Design review of a minibinder against a Pedobacter africanus histidine phosphatase

The target is a histidine phosphatase superfamily (Branch 1) protein from Pedobacter africanus.

Target sequence: MKKLVILLSLTFIFTQLAVAQKTEIWIVRHAEKDNSDPKNTNPDLSAEGQKRAQKLLDYMADIKLDKAFSTPYKRTRQTLTPLVKAKGIELVDYNDVAQLAKQIRKDYSGKKVIIAGHSNTILEIVEAFGIARPVAAIAEKEFNNIFHIILEADLMGLDMNTYGD

Starting binder sequence: MKIKDLSPKERTKIMEEALEPFKEMRKLLKENGATKEDFKEFKEFVEEYGKNVNLEEYGYLEYGVREDE

All structures and binding outcomes here are computed predictions, and none is measured.

The first mutant, M15F, ranks far worse than the starting design. M15 sits on the binder's first helix and lies across the target's I150 and the strand running through G157, L158 and D159. With phenylalanine there, the binder has no reliable predicted placement, so there are no new contacts to compare. Methionine can bend to follow a surface, and a rigid ring probably cannot fit the same space. The swap is dropped.

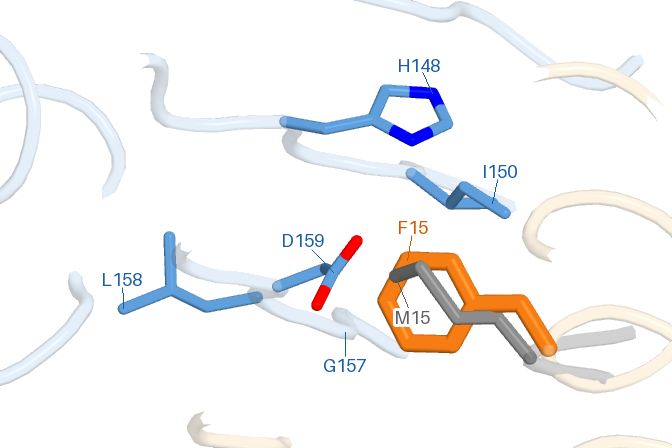
M15F laid onto the earlier design's pose near target H148, I150, G157, L158 and D159, with the old side chain in gray, the new one in orange and target residues in blue. Here and below, any dashes link polar atoms that lie close in one sampled model; the discussion ignores those that don't recur across predictions.

F42A, on the binder's second helix, is also a far poorer predicted binder. The original ring rests against the target's L155, as does the binder's F22, and the alanine mutant cannot be placed with confidence. Cutting the ring back to a methyl group may uncover L155, leave a hollow between the binder's helices, or both. The starting design remains the running best.

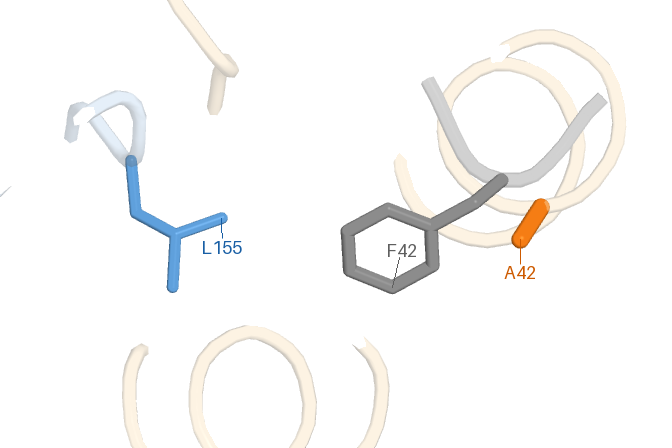
F42A laid onto the earlier design's pose, beside target L155.

Swapping P21V in the first helix is predicted to strengthen binding. The proline has no steady contact with the target, whereas the valine touches the target's T11, and the pose shifts. The binder's R11 now lies against target D159 and hydrogen bonds to the backbone of M160, and binder M15 reaches target H148. In exchange, binder P8 leaves target I63, M15 leaves D159, and binder T12 loses its hydrogen bond to target E24. Proline lacks the amide hydrogen that a helix needs, so removing it may let the helix seat better, though the new contact could also contribute. P21V becomes the running best.

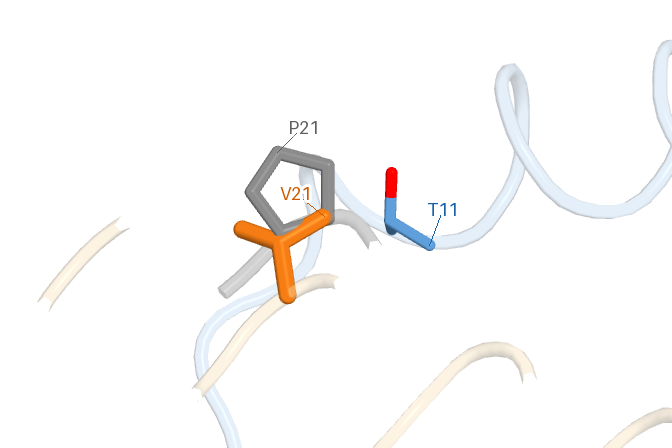
P21V beside target T11, with the old binder laid onto the new pose.

With M25H, further along that helix, the ranking is about the same. The methionine touches L4 and L8 in the hydrophobic stretch at the target's N-terminus, while the more polar histidine makes no lasting contact. Since giving up these contacts costs so little, they seem to contribute little to the predicted interface. M25 stays.

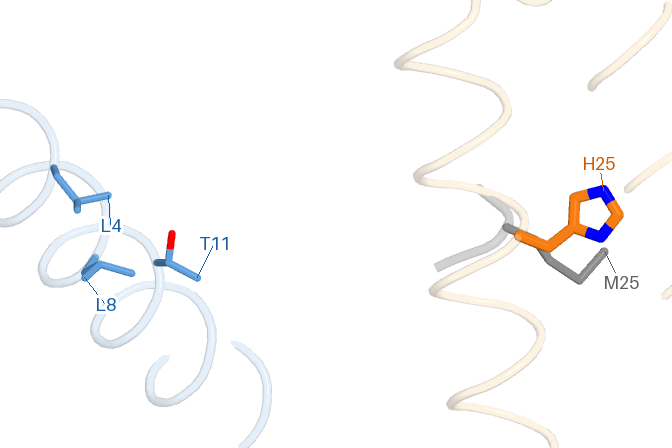
M25H with target L4, L8 and T11.

The double mutant P8S and R11S, near the start of the first helix, ranks far worse. In the running best, P8 leans on the target's Y59. R11 lies along target D159 and N161, forms a salt bridge with D159 and hydrogen bonds to the M160 backbone. With both serines in place, no dependable pose emerges. Serine has neither the reach nor the charge of arginine, which makes the loss of R11 a plausible cause, but the swaps come together and neither can be blamed alone. Both are discarded.

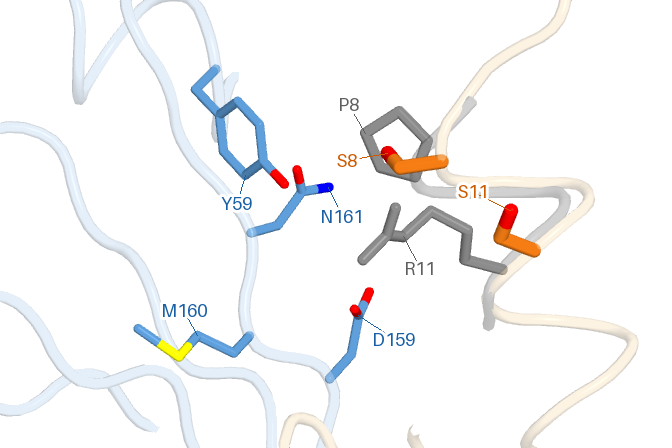
R11S and P8S laid onto the earlier design's pose, with target Y59, D159, M160 and N161.

L55K leaves predicted binding essentially unchanged. Neither leucine nor lysine at this position on the second helix holds a contact with the target. Elsewhere, binder M15 regains its contact with target D159, to no evident benefit. The position appears to tolerate a charge, and the swap is not carried forward.

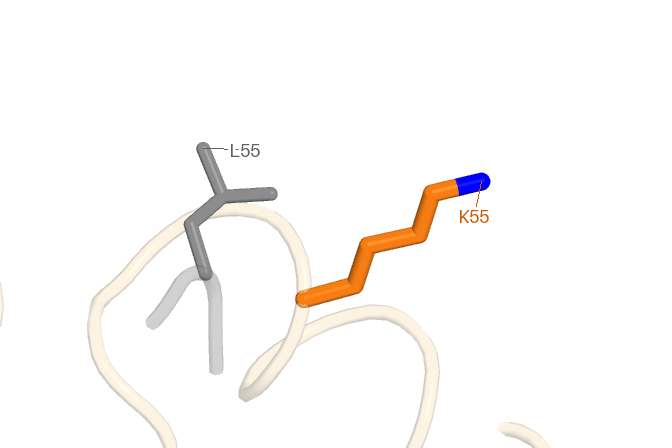
L55K, with no target residue close enough to be drawn.

E62V, on the binder's strand, is a better predicted binder. The glutamate touches the target's L158 and shares a backbone hydrogen bond with it. Valine keeps both interactions and also meets target I131, A132 and P134, while binder M15 again reaches D159. These side chains around position 62 form a nonpolar patch, which should suit valine better than a carboxylate that prefers to stay in water. Valine's branched shape also favors a strand, and may help hold the backbone pairing. The running best now carries P21V and E62V.

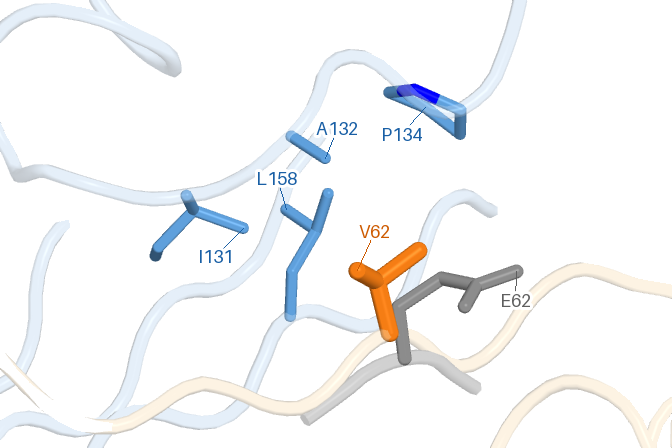
E62V with target I131, A132, P134 and L158.

The mutant L28E ranks level with the running best. Position 28, on the first helix, has no steady target contact as either leucine or glutamate. The added negative charge therefore has no apparent partner to attract or repel, and L28 is retained.

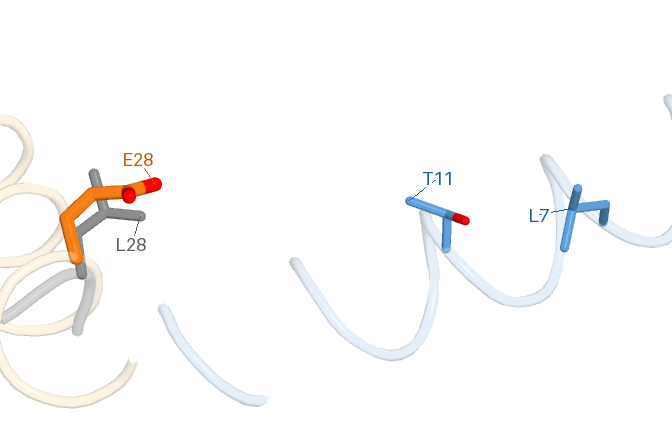
L28E with target L7 and T11.

Together, Y58G and L61F are predicted to strengthen binding by a large margin. Position 58, in the loop leading to the binder's strand, stays clear of the target before and after. Position 61, on the strand, lies against target D159 as both leucine and phenylalanine. The new interaction is elsewhere, a hydrogen bond from binder R11 to target N161. So small a change in contacts does not explain the size of the gain. Glycine may let the loop turn more easily, and the ring may fill the space beside D159 better, but neither swap is tested alone. Both join the running best.

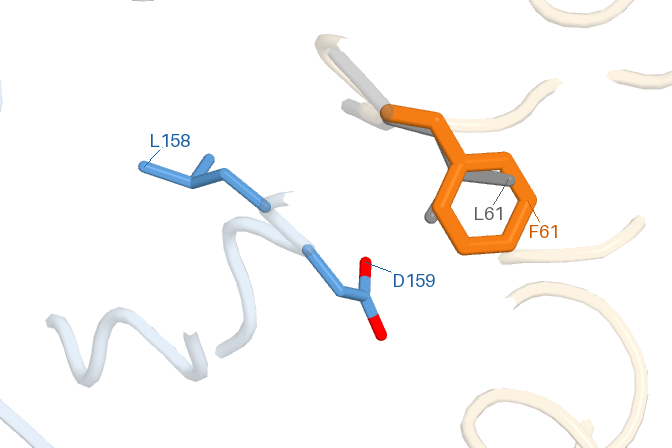
L61F with target L158 and D159.

E67D makes no real difference to the ranking. This residue lies in the binder's C-terminal tail, past the strand, and neither acid settles against the target. Shortening the side chain while keeping its charge changes no contact, so E67 stays.

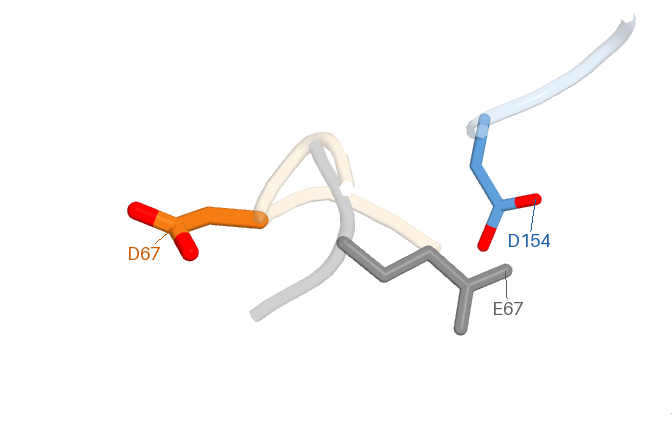
E67D with target D154.

P8Q is about as good a predicted binder as the running best. Where proline only rests on the target's Y59, glutamine keeps that contact and adds hydrogen bonds to target W26 and the Y59 backbone. Polar bonds at the rim of an interface compete with water, which may be why they bring no net gain. Proline is evidently not required here. That points toward R11S as the damaging half of the earlier double mutant, although serine at position 8 remains untested by itself. The swap is not kept.

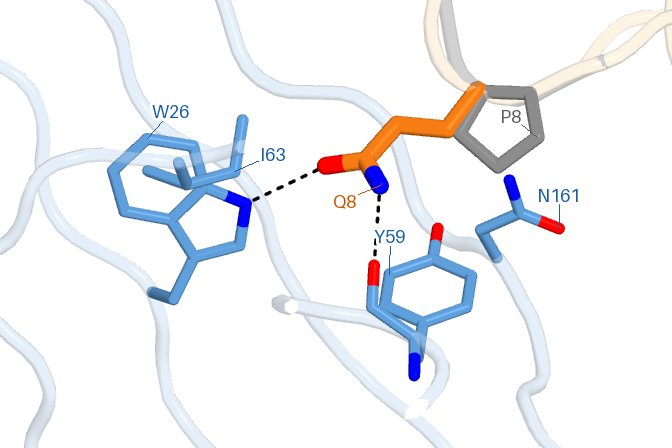
P8Q with target W26, Y59, I63 and N161, the old binder laid onto the new pose.

Predicted binding also holds steady with F42Y. The tyrosine only grazes the target's L155, against which the phenylalanine sits more fully, and binder L19 loses its contact with target M156. Set beside the large loss with alanine, this suggests that position 42 needs bulk more than close contact with L155, perhaps because the ring supports the binder's own fold. F42 remains in the running best.

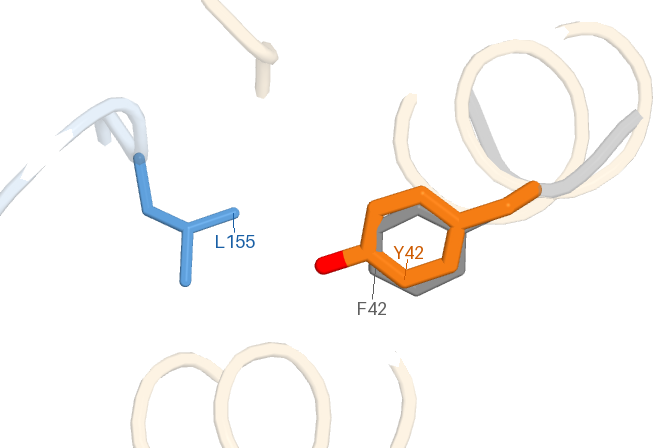
F42Y beside target L155, with the old binder laid onto the new pose.

F22Y, on the first helix, ranks far worse. The ring touches the target's L155 in both versions, but contacts shift around it. Binder R11 loses its hydrogen bond to target N161, binder E16 leaves target I150, and binder V62 leaves target A132. Meanwhile binder R26 picks up target L155, and binder Y60 picks up target P134. One reading is that the hydroxyl is poorly accommodated in a nonpolar spot and disturbs how the helix and strand sit, though the contacts do not establish this. The addition tolerated at position 42 is costly here, and F22 is kept.

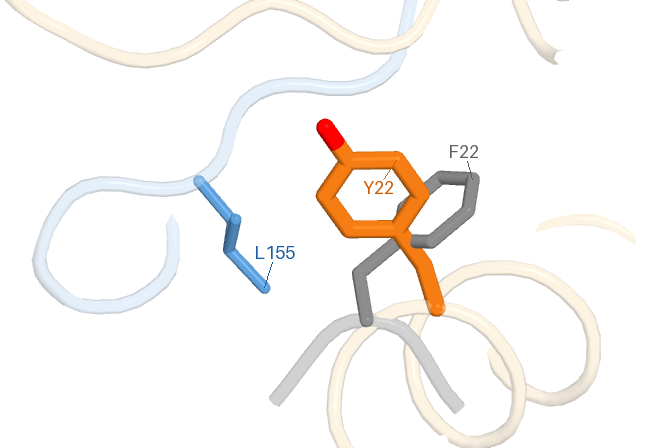
F22Y beside target L155.

Reversing a charge in the tail with E67R leaves the ranking about where it is. The arginine, like the glutamate, finds no steady partner, even with the target's D154 in the vicinity. Along with E67D, this suggests that neither length nor charge matters much at position 67. The running best is unchanged.

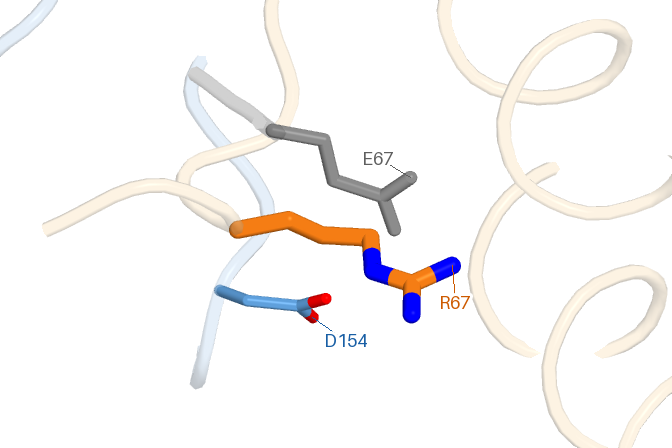
E67R with target D154.

For R26K, on the first helix, the prediction is neither better nor worse. Lysine lies against the target's D154 and forms a salt bridge with it, just as arginine does, and binder L19 gains a contact with target L155. Either long, basic side chain seems able to serve this aspartate. R26 stays.

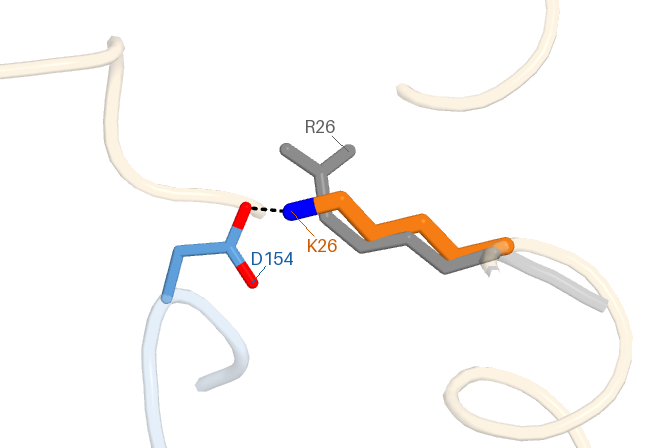
R26K beside target D154.

L19E is predicted to weaken binding. The leucine, on the first helix, rests on the target's I150 and M156. Glutamate keeps the I150 contact and hydrogen bonds to the backbone of target G157, but it loses M156 and brings a negative charge close to target E152. Binder K23 also gains a contact with target L155. Repulsion and the loss of nonpolar packing probably outweigh these additions, and the swap is dropped.

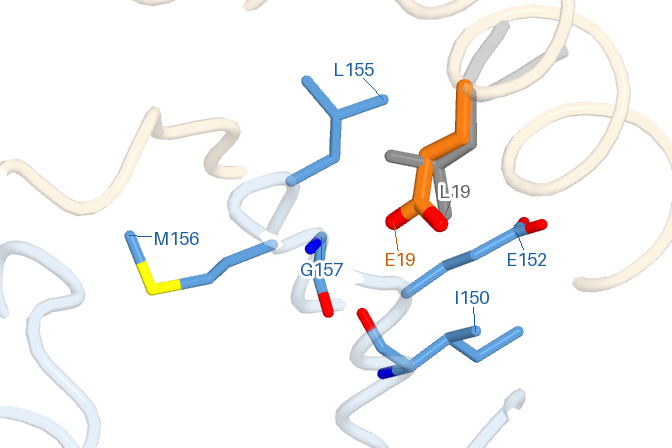
L19E with target I150, E152, L155, M156 and G157.

The best design overall carries P21V, Y58G, L61F and E62V. It ranks far better than the starting design, and its interface is predicted with confidence.

Final binder sequence: MKIKDLSPKERTKIMEEALEVFKEMRKLLKENGATKEDFKEFKEFVEEYGKNVNLEEGGYFVYGVREDE

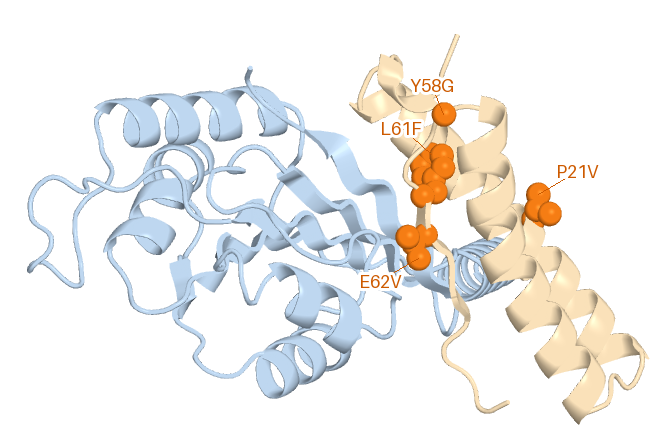
The whole final complex, with the target in pale blue, the binder in pale orange and the side chains that differ from the start as orange spheres.

The predictions favor a binder that pairs its backbone with the target's D154 to M160 stretch and lays a helix over the neighboring side chains. Binder Y60, V62, G64 and R66 make the backbone hydrogen bonds, to target M160, L158, M156 and D154 respectively. On the strand, position 62 does better with valine than glutamate against the target's I131, A132, P134 and L158. G58 and F61 are favored as a pair, with their separate contributions unknown.

On the first helix, the predictions favor flexible methionine at 15, nonpolar leucine at 19, phenylalanine at 22 and valine over proline at 21, with a bulky aromatic residue at 42 on the second helix. Basic binder residues meet the target's acids: R11 pairs with D159, K23 with E152, and arginine or lysine at 26 with D154, although none of these charges is removed on its own. The changes to avoid are phenylalanine at 15, an acid at 19, tyrosine at 22, alanine at 42, and serines at 8 and 11 together. Positions 25, 28, 55 and 67 accept the swaps tried but show no predicted gain from them.